# Designing a minibinder for a transglutaminase-like protein

The target is a transglutaminase-like domain-containing protein from Flavobacteriaceae.

Target sequence: MRILGLTLFLWITYSVSAQQSDFKDFNFKKVDFVAKNYKAKRLYDLNNITYNLTKDFDTEVEKFRAIFIWITHNISNDYKLYAKNSRKRKRFKDDSIKLEEWNSKFKKIIFKKLIRKKRTICTGYAYLLKEMSDVIGVKAEIVHGFGKTAEVDVEKLEDPNHSWNVVNLNGKWYLCDPTWAAGISYPDKGKFVFSFNDGLFLTDPNLFIYNHFPIYEQYTLLPKPPSLKEFAHFPLLYSDSYTLLESHIAPKEMHQEIVQNDVFQFEYKLASAVKIEDQAFKLVTVSSVMEKTYKPEVSMNGQQVILKHQFKRRGFYDVHIYMNDSIIASYTFNIKKAP

Starting binder: DEDDINPQFRFYRFHKDEIIDFWKKQFGSTSGLKEFLDQLFQYLNSVDFDDTDDEDEENAQLRAALEKFLESYFPGDKDRQAKFLEFLMKILGD

Folding the sequences together gives this model.
Amino acid sequence: MRILGLTLFLWITYSVSAQQSDFKDFNFKKVDFVAKNYKAKRLYDLNNITYNLTKDFDTEVEKFRAIFIWITHNISNDYKLYAKNSRKRKRFKDDSIKLEEWNSKFKKIIFKKLIRKKRTICTGYAYLLKEMSDVIGVKAEIVHGFGKTAEVDVEKLEDPNHSWNVVNLNGKWYLCDPTWAAGISYPDKGKFVFSFNDGLFLTDPNLFIYNHFPIYEQYTLLPKPPSLKEFAHFPLLYSDSYTLLESHIAPKEMHQEIVQNDVFQFEYKLASAVKIEDQAFKLVTVSSVMEKTYKPEVSMNGQQVILKHQFKRRGFYDVHIYMNDSIIASYTFNIKKAP
Amino acid sequence: DEDDINPQFRFYRFHKDEIIDFWKKQFGSTSGLKEFLDQLFQYLNSVDFDDTDDEDEENAQLRAALEKFLESYFPGDKDRQAKFLEFLMKILGD
């Protein structure tokens, strides 16, 4: 007796990056218009909210886009709530009973505030996206992990500090971050400003990995996931990288050791719709004693950009790359004396 | 299947056991719980709440809305209305 045809499901290894360009033939203008103009004062009836957002659209991606746009334009990030949780978790980190009691209480607090005030933190954004996706029959999961920003040393974190989503669209898994897409938090002022970042919708896994390290490596959506140590040593990408870049190519590591008078090369692939003039590229070096702005040598070929700069002064520097007055990436350089 | 009770109820999943236990105490089974939650959340979503930064005023508006709903849903049953009001304010209020 012969066992016929094991149909091998070919997506156990995903070699082609899942990204927004998979849907380049879709026009989201109507979807975004409907979602931006839909208002709900309270979130008691999530089914009705989700129905009204999605009823005019037939495809999974259009329905999911409506949900994503609505969340990112209507739900505010509450940094004070995040900070409160961080203080409590630090206080109770050596008392597992009190920590679990706090975790349970805090989940209730964040969801009540989400429903009544449309304010939340990353876990609330990720849960809301999942719950609204479930209403329309789109598979989405919450991903917990480490979020890397200028103010976070991920090697010093004992616990995950961020949550985002994976979503299944037409049988393929995609990455998104509704929290970072919604806007910018200013902790010093206790303020959140809506500033939609479309680059955090169905993001290329090869770009997303620079700022997002999931607890479970399958959620990287990469055939060869990095280790946490490798992730911590990636260059720091800033939020405008997700709109200006298709990929970060070189250097692959944050820290560089070079010798005085070495010419160093930075390499990027711009997003296909982005045009940047040569004079809009800047390189800023920062040390304990000085900050200096340079115009790097620019070579562009299609979307590929190569920036070259000769480092003449020895010492330790932060190096910041700017495009159109937006900071894109940061690196650290140890420039050693010439032999 | 508990997931069939109310799809919106998944959003409140951290209160799920409390809500089920409370309802079973009142009625002996989960019968009718789905219909109750559907009507409750549809009603609350229809209420024109005034925006305010005052938590006491927000809670007062919620309490007033719940009182009105419970009188409609359990007409004349003041004891049941009071028990449900206390419970729902615990779940939905601050």
């Amino acid at each position: 007796m012969r066992i016929l045809g094991l149909t091998l499901f070919l997506w156990i290894t995903y070699s082609v990056s899942a990204q927004q360009s998979d849907f380049k033939d879709f026009n989201f203008k109507k979807v975004d218009f409907v979602a931006k103009n839909y208002k709900a004062k309270r979130l008691y009836d999530l089914n009705n909210i989700t129905y009204n957002l999605t009823k005019d659209f037939d495809t999974e991606v259009e329905k999911f886009r409506a949900i994503f746009i609505w969340i990112t334009h209507n739900i505010s990030n509450d940094y004070k709530l995040y900070a409160k949780n961080s203080r409590k978790r630090k206080r109770f980190k050596d008392d597992s009973i009190k920590l679990e009691e706090w975790n349970s209480k805090f989940k209730k607090i964040i969801f009540k505030k989400l429903i009544r005030k449309k304010r939340t933190i990353c876990t609330g954004y990720a849960y809301l996206l999942k719950e609204m996706s479930d209403v329309i029959g789109v598979k989405a999961e919450i991903v917990h992990g480490f979020g890397k920003t200028a103010e976070v040393d991920v090697e010093k974190l004992e616990d995950p500090n961020h949550s985002w989503n994976v979503v299944n669209l037409n049988g393929k898994w995609y990455l998104c971050d509704p929290t970072w897409a919604a806007g910018i938090s200013y902790p010093d002022k206790g303020k959140f400003v809506f500033s939609f970042n479309d680059g955090l919708f169905l993001t290329d896994p090869n770009l997303f990995i620079y700022n997002h390290f999931p607890i479970y490596e399958q959620y990287t959506l990469l055939p060869k996931p990095p280790s946490l140590k490798e992730f911590a040593h990636f260059p720091l990408l800033y939020s405008d990288s997700y709109t200006l870049l298709e990929s970060h190519i070189a250097p692959k590591e944050m820290h560089q050791e070079i010798v005085q008078n070495d010419v160093f090369q930075f390499e990027y692939k711009l997003a296909s719709a982005v045009k940047i003039e040569d004079q809009a590229f800047k390189l800023v070096t920062v040390s304990s004693v000085m900050e200096k702005t340079y115009k790097p040598e620019v070579s562009m070929n299609g979307q590929q950009v190569i920036l070259k700069h000769q480092f003449k002064r020895r010492g330790f520097y932060d190096v910041h790359i700017y495009m159109n007055d937006s900071i894109i990436a940061s690196y650290t350089f140890n420039i050693k004396k010439a032999p | 299947d508990e997931d069939d009770i109310n799809p919106q109820f998944r959003f409140y999943r951290f209160h799920k056991d409390e809500i089920i236990d409370f309802w079973k105490k009142q009625f002996g089974s989960t019968s009718g719980l789905k219909e109750f939650l559907d009507q409750l959340f549809q009603y609350l979503n229809s209420v024109d709440f005034d925006d305010t930064d005052d938590e006491d005023e927000e809670n007062a508006q919620l309490r007033a809305a719940l009182e009105k709903f419970l009188e409609s849903y359990f007409p004349g049953d003041k004891d049941r209305q009071a028990k449900f009001l206390e419970f729902l304010m615990k779940i939905l209020g601050d």

All structures and binding changes here are computed predictions, not laboratory measurements.

## F14Q

Would you expect F14Q to loosen the starting binder's hold on the target?

Prediction: Yes, it loosens. Binder F14, in helix 1, packs against target K107 and F111. Glutamine may replace that packing poorly, but the mutant has no reliable pose to confirm this. The starting design stays.

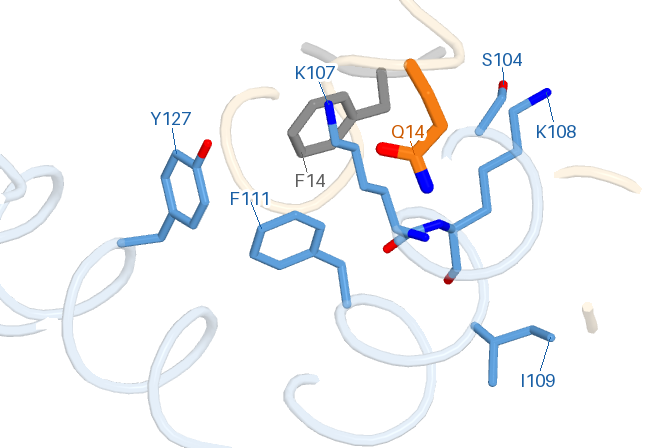
F14Q (old side chain gray, new orange) laid onto the earlier pose, near target K107 and F111 (blue). The close-ups each come from a single predicted structure, whose polar contacts are dashed; the text counts only contacts that most of the models share.

## F49M

Up, down or flat: how does F49M affect binding?

Prediction: Down. Binder loop residue F49 rests on target R42 and Y44, and its backbone hydrogen-bonds to target K41. The mutant cannot be placed confidently and is dropped. A flat ring may suit those neighbors better than flexible methionine.

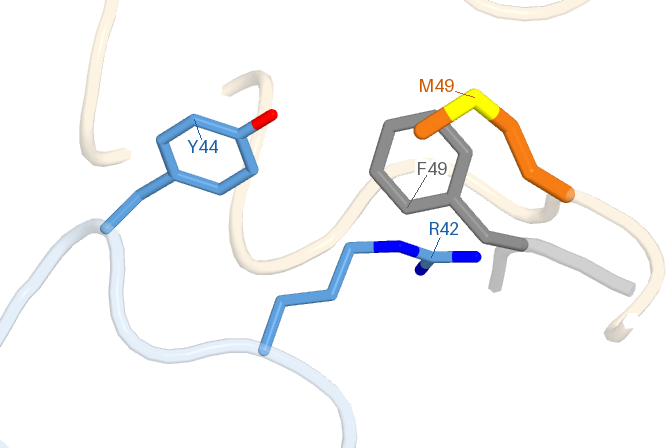
F49M beside target R42 and Y44.

## N45D and D94R

What do N45D and D94R together do to affinity?

Prediction: Affinity decreases. Binder N45, in helix 2, lies against target D45, while the binder's terminal D94 grazes target R116. Arginine there could be repelled, but the pose is uncertain and neither mutation can be blamed alone. The pair is dropped.

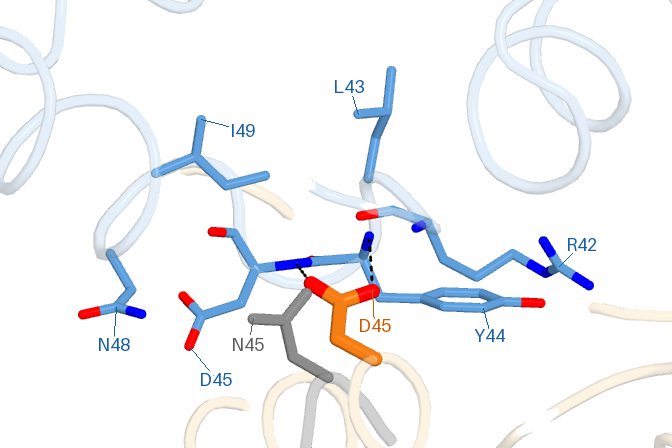
N45D near target Y44 and D45.

## Q8N, F41Y and F49E

Would you expect Q8N, F41Y and F49E to weaken the hold?

Prediction: Yes, it weakens. Binder loop residue Q8 hydrogen-bonds to target D45, and binder F41 (helix 2) and F49 both pack on target Y44. Disturbing these neighboring contacts may be costly, though no dependable pose shows which matters. The starting design remains.

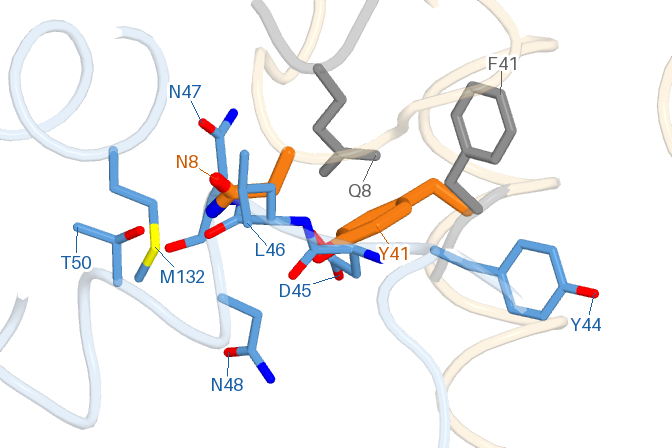
Q8N and F41Y laid onto the earlier pose, near target Y44 and D45.

## S31D and N45D

Does binding go up, go down or stay flat with S31D and N45D?

Prediction: Up. Binder loop position 31 makes no lasting target contact before or after. At binder position 45, aspartate hydrogen-bonds to the backbone of target Y44 and D45 and packs on both, whereas asparagine only packed on D45. Carboxylates accept backbone hydrogen bonds well, which may explain the gain, although N45D is never tested alone. This mutant becomes the best design so far.

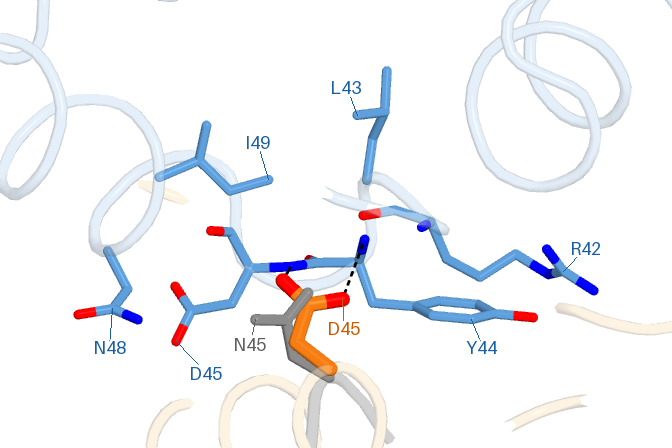
N45D with target L43, Y44 and D45.

## F11Y

How does F11Y change affinity?

Prediction: Affinity decreases. Binder F11, in helix 1, sits among target L46, F111, I115, Y127, L128 and E131. Tyrosine keeps only I115, suggesting that its added hydroxyl fits this largely nonpolar pocket badly. F11Y is dropped.

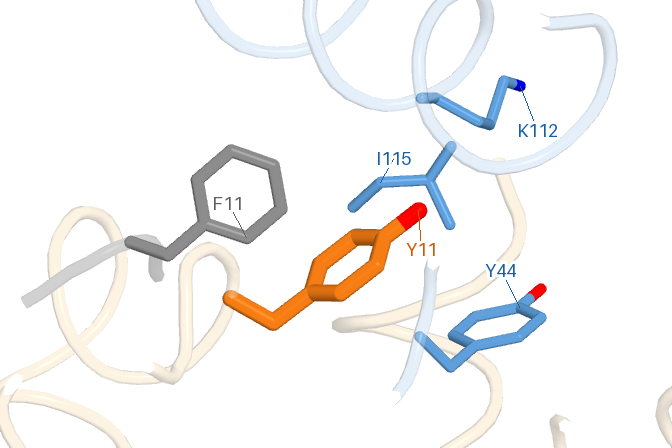
F11Y near target Y44, K112 and I115, with the old binder laid onto the new pose.

## L44R and E55R

Would you expect L44R and E55R to loosen the hold?

Prediction: Yes, greatly. Binder L44, in helix 2, packs on target Y44, while binder E55, in helix 3, has no steady partner. Extra positive charge may suit this lysine- and arginine-rich site poorly, but no trustworthy pose emerges. Both are dropped.

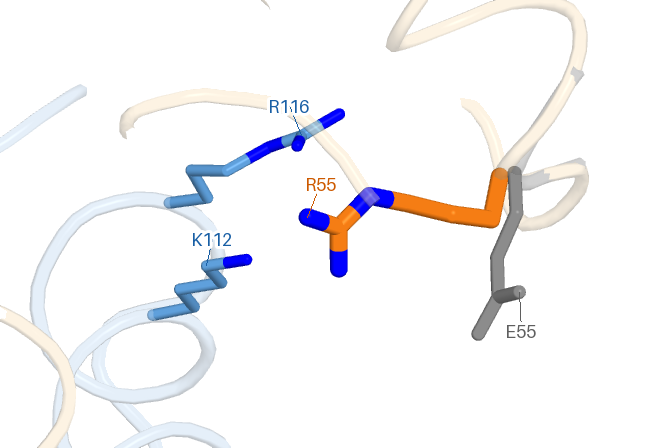
E55R laid onto the earlier pose, near target K112 and R116.

## R10L, F11L and Y12F

Up, down or flat: where do R10L, F11L and Y12F take binding?

Prediction: Down. In binder helix 1, R10 had a salt bridge to target D134; L10 instead packs on target F111, L114, Y127 and E131. Binder L11 retains only target I115, and binder F12 loses tyrosine's packing and its hydrogen bond to the target Y44 backbone. These losses seem to outweigh the new packing, without singling out one mutation. The set is dropped.

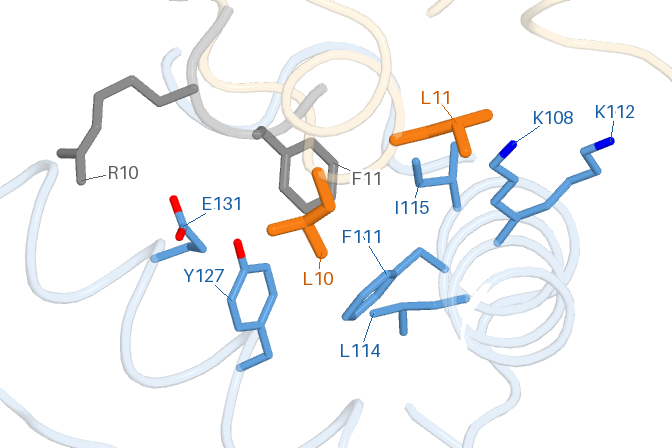
F11L and R10L near target F111, L114, I115 and Y127, with the old binder laid onto the new pose.

## R13K and E55R

What is the effect of R13K and E55R on affinity?

Prediction: Affinity decreases sharply, and the pose is unreliable. Binder R13, in helix 1, packs on target Y127 and forms a salt bridge with target E131. Lysine keeps the charge but lacks arginine's flat, hydrogen-bonding tip. E55R now appears in two large losses, which makes it suspect without proving it responsible. Neither is kept.

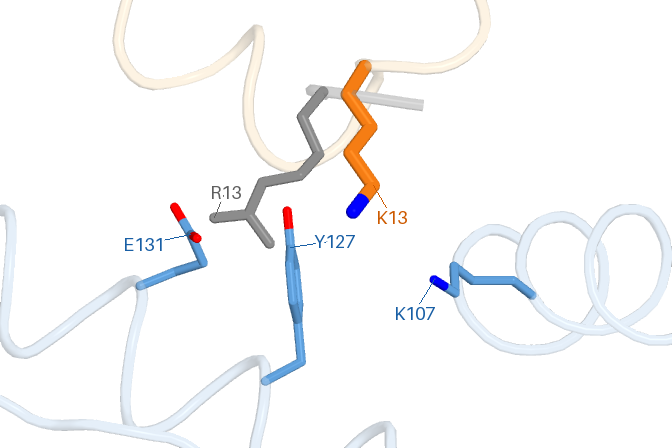
R13K near target Y127 and E131.

## F11N

Would you expect F11N to weaken the hold?

Prediction: Yes, it weakens. Small, polar asparagine probably cannot replace binder F11 against target L46, F111, I115 and L128, though the mutant's placement is uncertain. F11N is dropped.

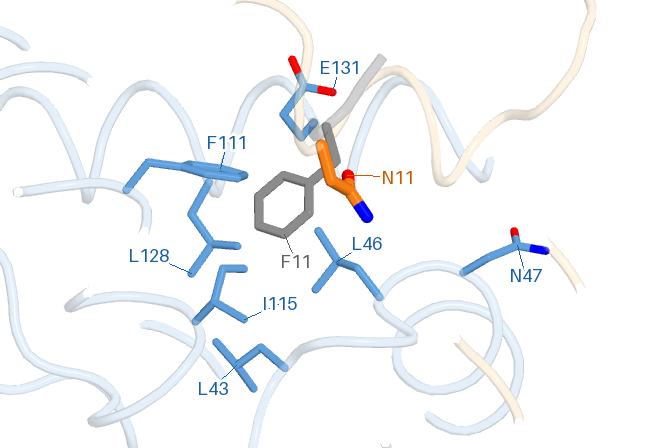
F11N among target L46, F111, I115 and L128.

## F11L

Is binding up, down or flat with F11L alone?

Prediction: Up, by a wide margin. Binder L11 keeps most of phenylalanine's packing partners, adding target L114 and giving up E131. Nearby, binder P7 and R10 gain hydrogen bonds to target N47. A compact nonpolar side chain may let this end of helix 1 seat better. The earlier loss with F11L therefore depended on its companion mutations. This is now the best design so far.

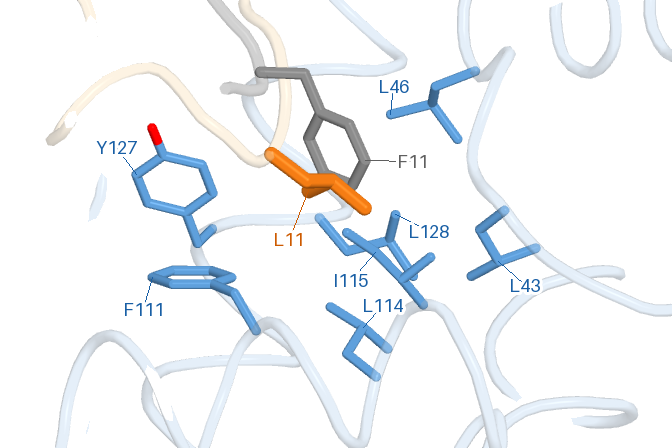
F11L among target L46, F111, L114, I115 and L128.

## R10K, Y12M and D94S

How do R10K, Y12M and D94S affect affinity?

Prediction: Affinity decreases sharply. Binder R10 now hydrogen-bonds to target N47 and forms salt bridges with target E131 and D134, whereas K10 merely packs on E131. Binder M12 still touches target I115, and binder S94 gains a hydrogen bond to target R116. The lost arginine network is a plausible cause, though not isolated. All three are dropped.

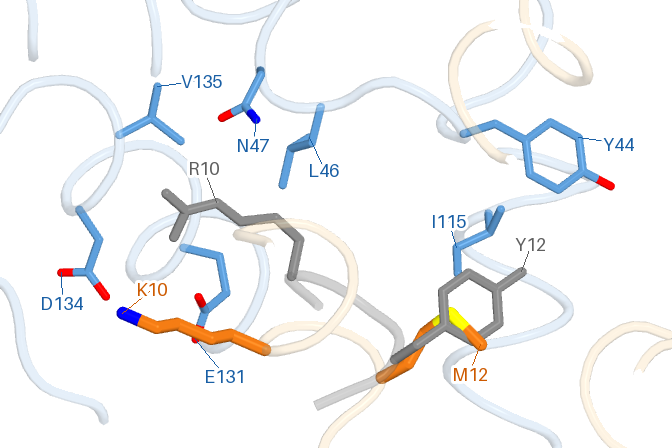
R10K and Y12M near target N47, I115, E131 and D134.

## Q8A

Would you expect Q8A to loosen the hold?

Prediction: No, it tightens. By now binder Q8 only brushes target N47, and alanine does the same, so the contacts do not explain the gain. Q8A joins the best design so far.

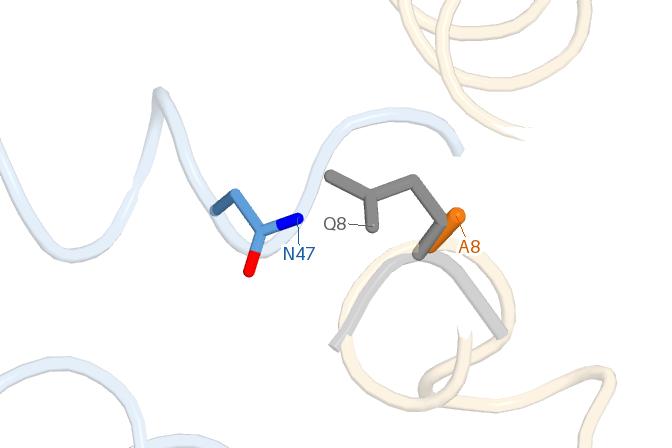
Q8A beside target N47.

## R10G

Up, down or flat: what does R10G do to binding?

Prediction: Far down. Binder G10 makes only a backbone hydrogen bond to target Y127. Arginine's salt bridges, its hydrogen bond to target N47 and its packing on target L46 and V135 all disappear, and glycine may also destabilize the helix. This position appears to need a side chain that engages the target. R10G is dropped.

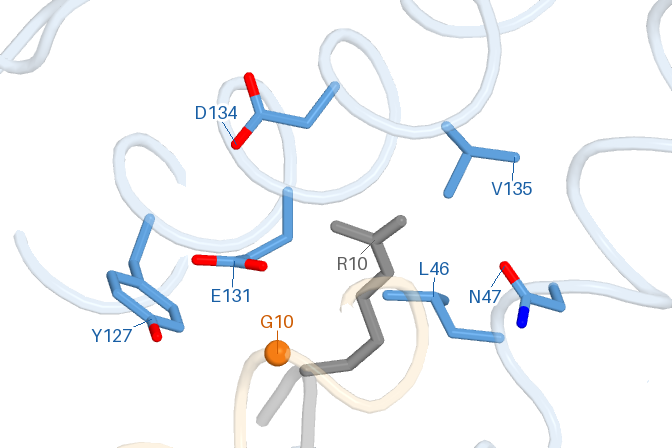
R10G near target N47, Y127, E131 and D134.

## F14V

What effect does F14V have on affinity?

Prediction: No discernible effect. Binder V14 preserves the packing on target K107 and F111 and also touches K108, suggesting that a ring is unnecessary here. The best design so far keeps F14.

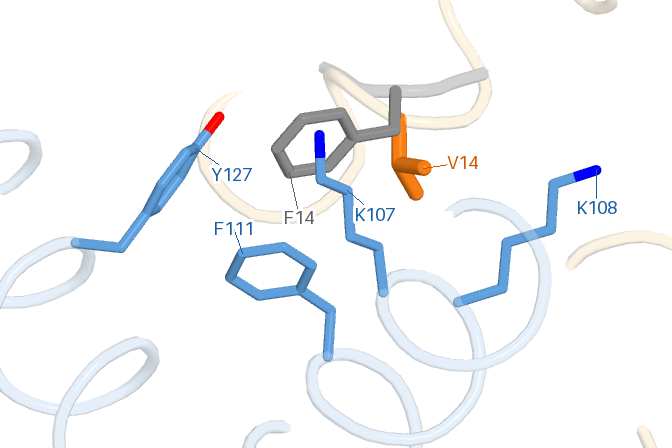
F14V near target K107, K108 and F111.

## F9N, R10L and F14E

Would you expect F9N, R10L and F14E to loosen the hold?

Prediction: No, it tightens. Binder loop residue F9 had no steady contact, but N9 hydrogen-bonds to the target Y44 backbone and, through its own backbone, to target E131. Binder L10 trades salt bridges for packing on target F111, Y127 and L128, offering a substitute that lysine and glycine did not. Binder E14 keeps its packing and adds a salt bridge to target K107, which neutral glutamine could not form. The credit cannot be divided, and all three are kept.

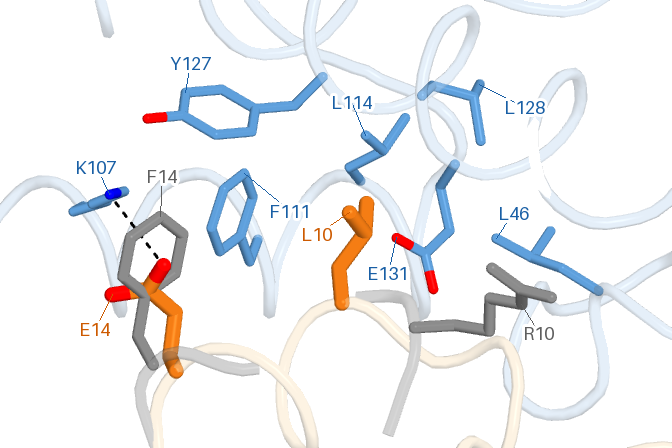
R10L and F14E near target K107, F111, Y127, L128 and E131.

## What this target wants from a binder

The best design overall carries Q8A, F9N, R10L, F11L, F14E, S31D and N45D. It has a confidently modelled interface and is predicted to bind far better than the start.

Final binder: DEDDINPANLLYREHKDEIIDFWKKQFGSTDGLKEFLDQLFQYLDSVDFDDTDDEDEENAQLRAALEKFLESYFPGDKDRQAKFLEFLMKILGD

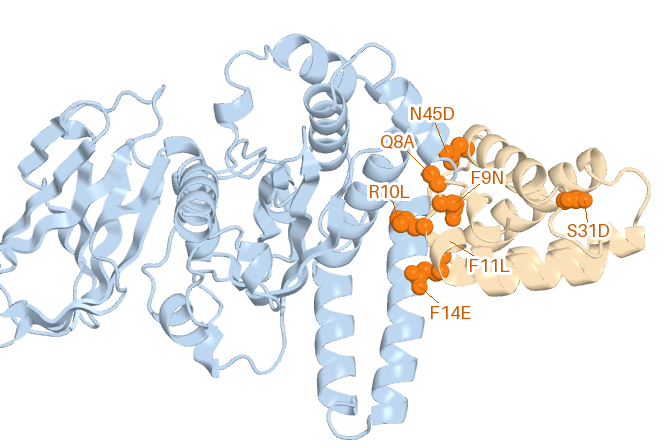
The final complex, with the target pale blue, the binder pale orange and changed side chains as orange spheres.

The predictions favor nonpolar packing from binder helix 1 against target F111, I115, Y127 and L128. Binder position 11 does best with leucine, and worse with tyrosine or asparagine. Binder position 10 suits either arginine reaching target E131 and D134 or, alongside N9 and E14, leucine packing on that nonpolar patch. Avoid glycine there, and be wary of lysine.

Around this core, the favored binder has a small A8, N9 and D45 hydrogen-bonding to the target backbone around Y44, and R13 paired with target E131. Binder F41, L44 and F49 supply nonpolar packing around target R42 and Y44, and every mutant altering them fares worse.

Finally, the predictions favor acidic binder residues facing the target's basic ones: E14 with target K107, D48 with target K41, and E58 with target R42 and K117. Every mutant introducing an arginine is predicted to bind less well, though always with other mutations present, so added positive charge calls for caution.